The target is the YjbR protein from Paucidesulfovibrio.

Target sequence: MADDFRTLLKEAYRSPDGWGRTYEELKVGGVFTLSVQASDTHSSTPEEILDDPFQYEAFEVTLSQDDAPFIDTPGKGAWDELKQRPWAEKFGRGYIAGVRVAEYLPVAEVQRVFDDLEAYAENKGK

Starting binder sequence: LSIREIALGFLEFLGNSPEEIPKEPHEKQKALRKLKLIGLMLIDQGEKFSEEEREEIKENLSKLEESAEKNPELKDYYEEAKEVFSPYIQ

In silico complex, binder last:
Amino acid sequence: MADDFRTLLKEAYRSPDGWGRTYEELKVGGVFTLSVQASDTHSSTPEEILDDPFQYEAFEVTLSQDDAPFIDTPGKGAWDELKQRPWAEKFGRGYIAGVRVAEYLPVAEVQRVFDDLEAYAENKGK
Amino acid sequence: LSIREIALGFLEFLGNSPEEIPKEPHEKQKALRKLKLIGLMLIDQGEKFSEEEREEIKENLSKLEESAEKNPELKDYYEEAKEVFSPYIQ
């Protein structure tokens, strides 16, 4: 398990004028992808670009599954099992089909999701 | 997800879920900025769309256009989406 997800965040893109920044997606457990974002275009606290990811109180998080068309595909995606987790109620339908999105997700909750997904993937034996 | 998949998914949302598109000024401005950022990333990363994907773009732009005709609050979304995706569908 990673000690702190924020140590994994690396800038992936920044527009030429310096607005709009994305972090690289995080691979979790070999089967999930978490997009953990904070910037002036994301639902983070604050909604601005900060150089140090530890200065954020909350992030915008998108959860997808690498080996299925959609995380919520009945019978194939993991969401049927993951939706029962305590943190799952914070993840709603995103504006991209097949992913789940949590807005303004507090740092402690992001870490819980990260750790739980690693454990989930390990228990599935993949 | 690649920027191509993100772009297609966002446009699909705009075309198929007009009632869920943010209309409050703060959330609308944030969504429009995300759409503009997607456009810049598509250009900078040299993305190309398949014939099937280009047809999806055309269909979803048409749906969003119809929604914007019915609800003027959506016109800004249509105009930005058209600017982002028009280069790919001729």
């Amino acid at each position: 398990m990673a000690d702190d997800f924020r140590t994994l965040l690396k800038e992936a893109y920044r527009s030429p004028d310096g607005w709009g920044r994305t972090y690289e997606e995080l691979k979790v457990g070999g089967v999930f992808t978490l997009s953990v974002q904070a910037s002036d275009t994301h639902s983070s606290t604050p909604e601005e670009i900060l150089d140090d990811p530890f200065q954020y109180e909350a992030f915008e998080v998108t959860l997808s599954q690498d080996d299925a068309p959609f995380i919520d595909t009945p019978g194939k995606g993991a969401w049927d099992e993951l939706k029962q987790r305590p943190w799952a109620e914070k993840f709603g339908r995103g504006y991209i089909a097949g992913v789940r999105v949590a807005e303004y997700l507090p740092v402690a909750e992001v870490q819980r999701v990260f750790d739980d997904l690693e454990a989930y993937a390990e228990n599935k034996g993949k | 997800l690649s920027i191509r998949e993100i772009a297609l998914g966002f446009l699909e949302f705009l075309g198929n879920s007009p009632e869920e598109i943010p209309k409050e000024p703060h959330e609308k401005q944030k969504a429009l900025r995300k759409l503009k950022l997607i456009g810049l990333m598509l250009i900078d990363q040299g993305e190309k769309f398949s014939e099937e994907e280009r047809e999806e773009i055309k269909e979803n732009l048409s749906k969003l256009e119809e929604s914007a005709e019915k609800n003027p609050e959506l016109k800004d979304y249509y105009e930005e989406a058209k600017e982002v995706f028009s280069p790919y569908i001729q």

All structures and binding effects described here are predictions drawn from computer-built interfaces, and none has been measured.

The starting binder is the first template. Round 1 makes G9→V in its first helix, where the glycine only grazes target Y95 and I96. The substitution is predicted to impair binding. Valine does reach target I96, and binder R33 gains contact with target W19, but binder I6 loses I96 and binder D44 loses its hydrogen bond to target Y13. The added bulk may shift how the binder sits.

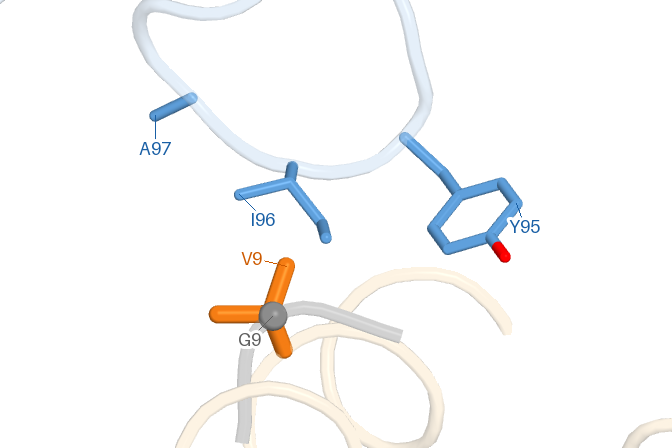
G9→V beside target Y95, I96 and A97, with the old side chain gray, the new one orange and target residues blue. In every panel, a dashed line is a polar contact in that particular model; some don't hold up in repeat predictions, and the text doesn't count them.

Round 2 combines E12→L in the first helix with K30→Y in the second. E12 has no steady contact with the target, whereas K30 lies against target T41, hydrogen-bonds to S43 and Y104, and forms a salt bridge with E47. The pair is predicted to bind far worse, and its placement on the target becomes uncertain. Losing the lysine's polar network is the likelier cause, though this round cannot separate the substitutions.

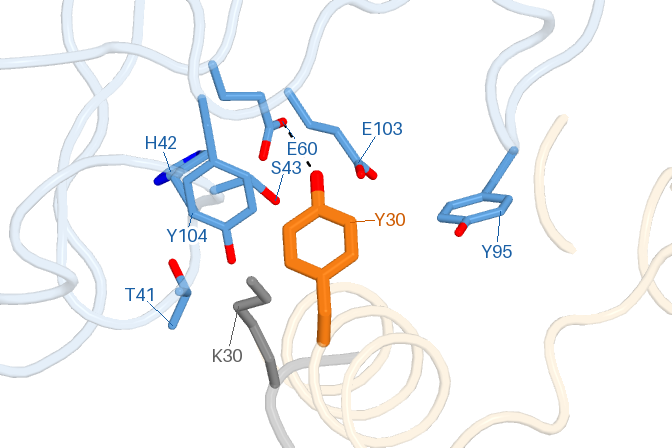
K30→Y among target T41, H42, S43, E60, Y95, E103 and Y104.

Round 3 tries K34→E, one turn further along the second helix. This lysine rests against target T41 and H42 and pairs with E60. The change is predicted to impair binding severely, leaving no reliable bound arrangement. Reversing the charge probably replaces attraction to target E60 with repulsion.

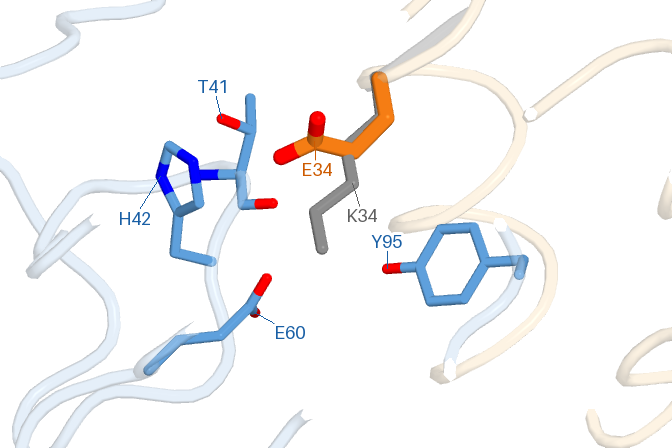
K34→E, overlaid on the template's pose, with target T41, H42, E60 and Y95.

In round 4 the substitution is I6→M, at a first-helix residue that touches target I96. Predicted binding is essentially unchanged, so the template keeps isoleucine. Methionine meets the same I96, suggesting that this hydrophobic contact tolerates either a branched or an unbranched chain.

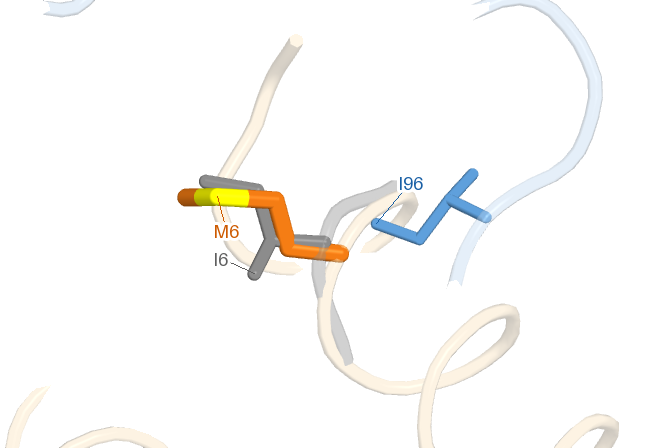
I6→M next to target I96.

Round 5 makes L37→Y in the second helix, where leucine nestles against target Y13, W19 and G20. The variant is predicted to bind much worse and cannot be placed with confidence. A rigid ring tipped with a hydroxyl is probably too large for the space that leucine fills.

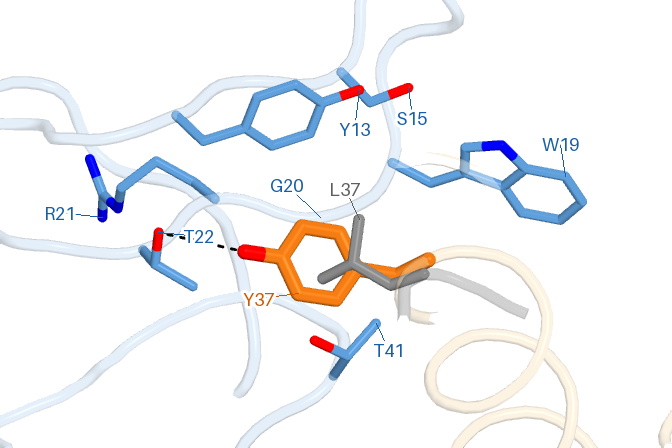
L37→Y with target Y13, S15, W19, G20, R21, T22 and T41.

Round 6 tests D44→N, further down the same helix. The aspartate both touches target Y13 and hydrogen-bonds to it. The variant is predicted to bind about as well as the template and is not carried forward. Asparagine keeps the contact without the hydrogen bond, so neither that bond nor the negative charge seems essential.

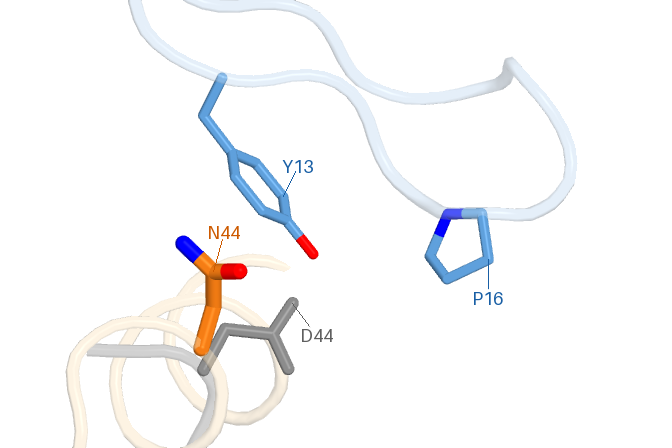
D44→N near target Y13 and P16.

Round 7 pairs K34→G with L37→M, changing the lysine that meets target T41, H42 and E60 and the leucine that meets Y13, W19 and G20. Together they are predicted to impair binding, and the model finds no dependable placement. Glycine cannot form the salt bridge and tends to destabilize helices, while methionine may fit less snugly than leucine. Either could be responsible.

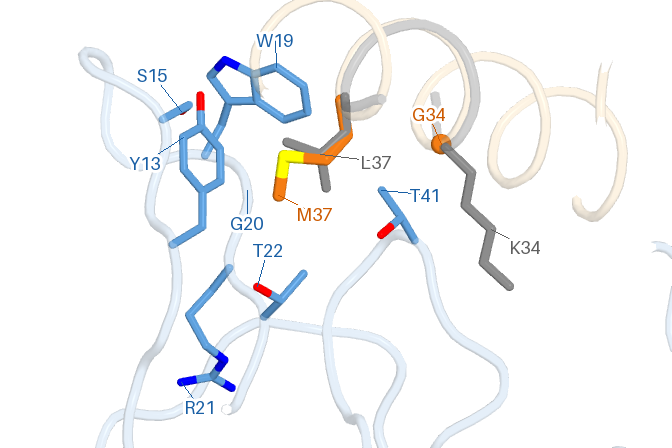
K34→G and L37→M, with target Y13, S15, W19, G20, R21, T22 and T41 drawn.

Round 8 brings L40→V, at a second-helix residue lying against target W19. This variant is predicted to bind worse. Valine still touches W19, so the contacts alone do not explain the loss. Its shorter side chain may cover less of the ring, and its branching near the backbone suits a helix less well.

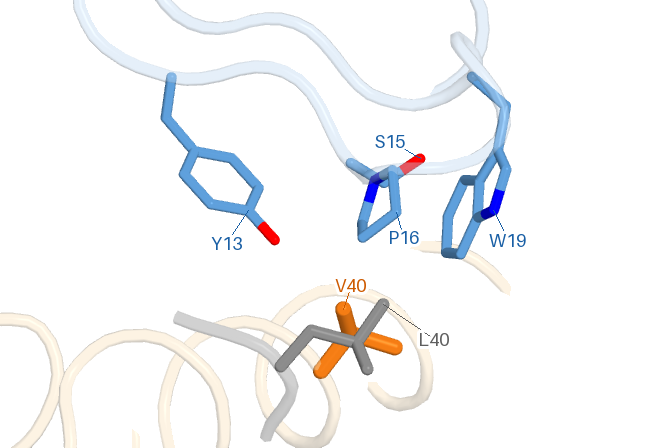
L40→V with target Y13, S15, P16 and W19.

Round 9 combines E27→K and M41→Q, both in the second helix. E27 sits close to the like-charged target E103, and M41 touches target Y13. The pair is predicted to improve binding and becomes the template. K27 forms a salt bridge with E103, while Q41 stays against Y13. Binder R33 also gains contact with target W19 and T41 and a hydrogen bond to the backbone of D40. Turning repulsion into attraction is a plausible explanation, but neither substitution is tested alone.

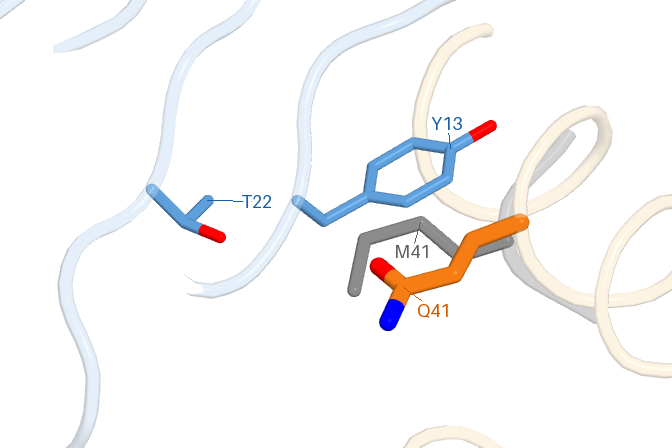
M41→Q beside target Y13 and T22.

Round 10 makes S17→R in a binder loop, where serine only brushes target R93. It is predicted to leave binding about the same, and serine stays. Arginine lies along R93 and hydrogen-bonds to the backbone of target G94 and Y95. However, it also brings positive charges together, and binder K27 loses its salt bridge with target E103. The gains and costs may cancel.

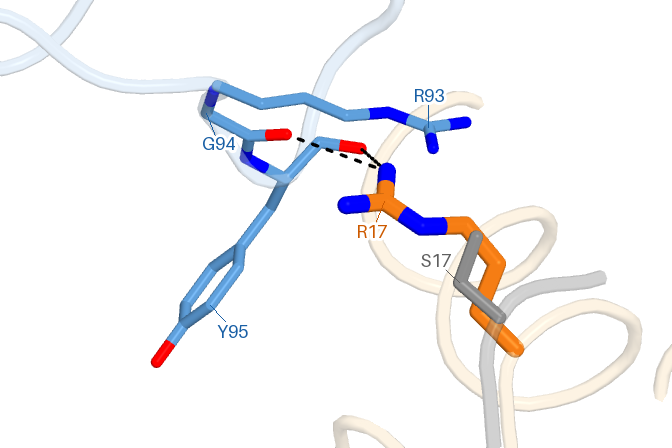
S17→R with target R93, G94 and Y95.

Round 11 tries L1→F at the binder's N-terminus. The leucine touches target I96 and makes a backbone hydrogen bond to target E25. Phenylalanine is predicted to bind better and joins the template. It keeps the hydrogen bond and now lies against target S64 and V99. Binder I6 loses contact with target I96, and binder K30 sits less closely against target E47. The larger ring probably offsets these losses by covering strand surface that leucine does not reach.

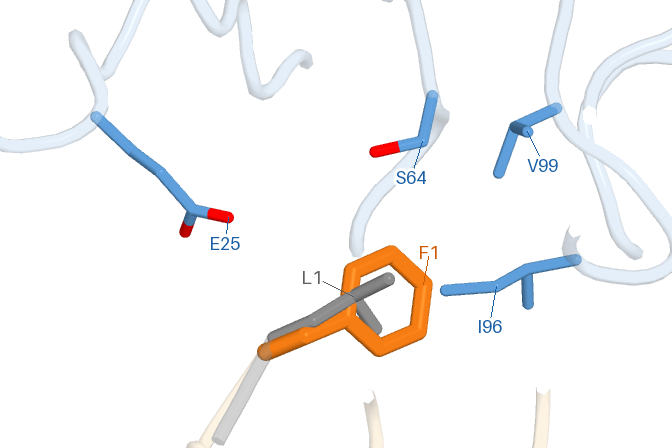
L1→F among target E25, S64, I96 and V99.

In round 12 the substitution is K36→E, at a second-helix lysine that rests against target W19. It is predicted to impair binding. Glutamate still touches W19, but binder R33 loses its salt bridge and backbone hydrogen bond with target D40, along with its contact with T41. The new negative charge, one turn from R33, may draw the arginine away from the target. It is also a poorer partner than lysine for an electron-rich tryptophan ring.

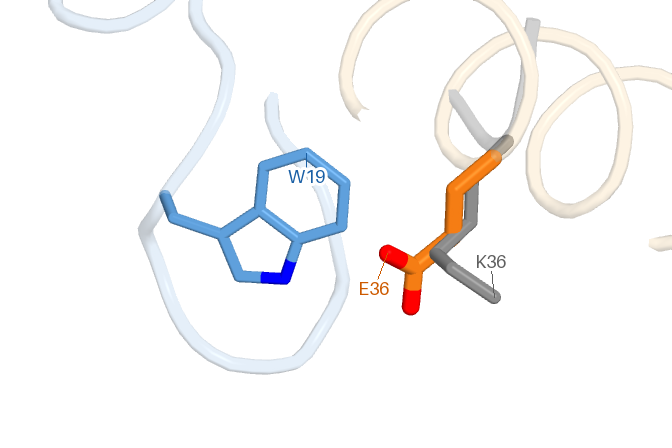
K36→E beside target W19.

Round 13 joins K30→H with K34→R. In the template, K30 engages target T41, S43, Y104 and E47, while K34 engages T41, H42 and E60. The double variant is predicted to bind worse. H30 touches target T41, H42 and E47, but a hydrogen bond to E47 replaces the salt bridge, and the bonds to S43 and Y104 disappear. R34 keeps the E60 salt bridge and bonds to the T41 backbone, giving up lysine's close fit against T41 and H42. Histidine's shorter reach and weaker charge may matter, although arginine could share the blame.

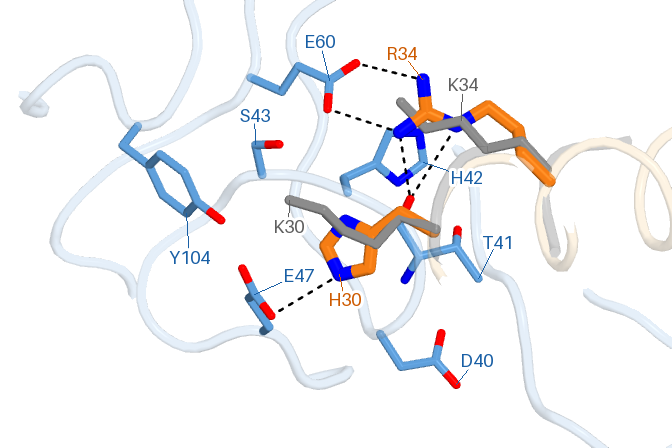
K30→H and K34→R with target D40, T41, H42, S43, E47, E60 and Y104.

Round 14 makes K34→N alone, again replacing the partner of target T41, H42 and E60. The variant is predicted to bind far worse, with no trustworthy pose. Asparagine is neutral, so repulsion is not needed to explain a large loss here. Of the replacements at this position, only arginine appears in a variant with a well-defined interface, which suggests that E60 calls for a long, positive side chain.

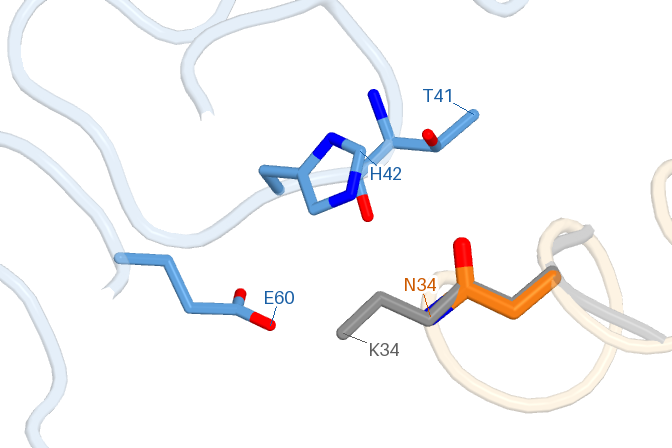
K34→N, superimposed on the template's pose, with target T41, H42 and E60.

Round 15 tests A31→F in the second helix, where alanine makes no consistent contact with the target. The substitution is predicted to improve binding and is carried forward. Phenylalanine reaches target Y95, while binder I6 regains contact with target I96 and binder F10 now touches it too. The ring probably fills unused space and consolidates the hydrophobic cluster around this target loop.

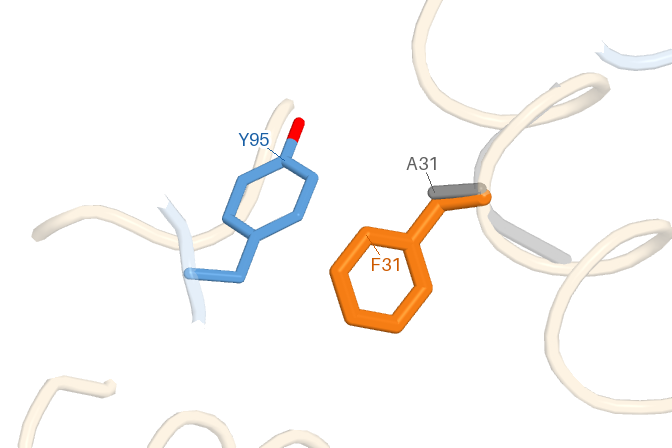
A31→F beside target Y95.

Round 16 makes K30→Y by itself, replacing the lysine that contacts target T41, S43, E47 and Y104. It is predicted to impair binding greatly, and the binder's position is again unresolved. This substitution could therefore account for round 2 without E12→L, although the template has since changed. Like histidine, tyrosine probably cannot reproduce lysine's flexible reach and charged tip.

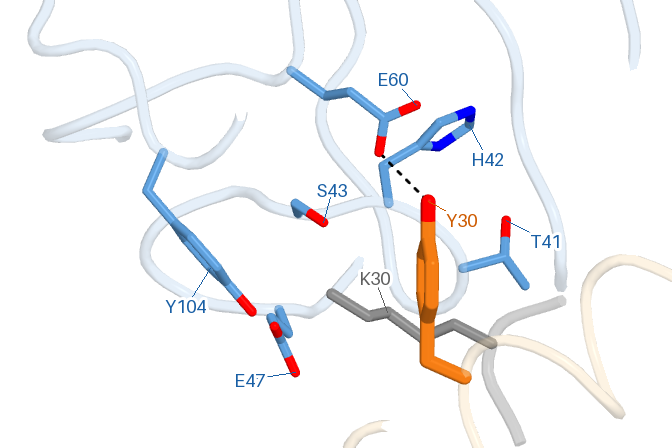
K30→Y with target T41, H42, S43, E47, E60 and Y104.

The best design overall is the template from round 15, carrying L1→F, E27→K, A31→F and M41→Q. It is predicted to bind far better than the starting binder, and its interface is modelled with confidence.

Final binder sequence: FSIREIALGFLEFLGNSPEEIPKEPHKKQKFLRKLKLIGLQLIDQGEKFSEEEREEIKENLSKLEESAEKNPELKDYYEEAKEVFSPYIQ

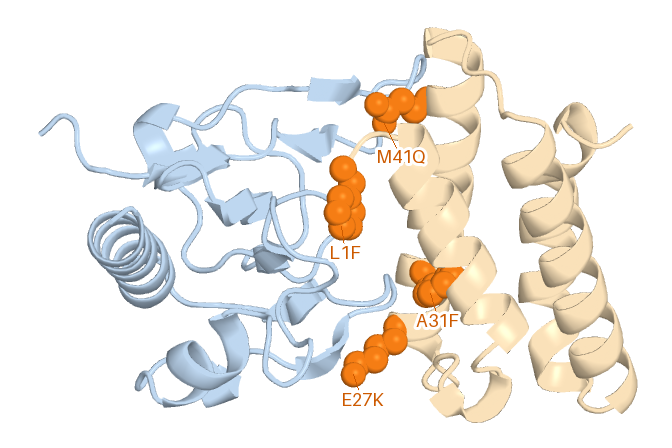
The whole final complex, with the target pale blue, the binder pale orange and the side chains that differ from the start as orange spheres.

For this target, the predictions favor positive side chains along the binder's second helix. Binder K30 serves target E47, S43 and Y104, binder K34 serves target E60, and binder R33 pairs with target D40. Every variant that replaces K30 or K34 is predicted to bind worse. Binder K27 and Q41 are favored as a pair, but the final model lacks the K27 salt bridge to target E103 and shows a backbone hydrogen bond between Q41 and target Y13, so the credit remains unassigned.

Around target Y13 and W19, the predictions favor keeping leucine at binder positions 37 and 40 and lysine at 36, while position 44 accepts aspartate or asparagine. Around target Y95, I96 and V99, they favor aromatic rings: binder F1 and F31 each improve predicted binding, alongside the existing F10 and F13, and position 6 accepts isoleucine or methionine.

The changes to avoid in the binder, on these predictions, are a negative charge at 34 or 36, a short neutral residue at 34, tyrosine at 30 or 37, and valine at 9 or 40. Added bulk is favored where it reaches open target surface without disturbing the contacts already there.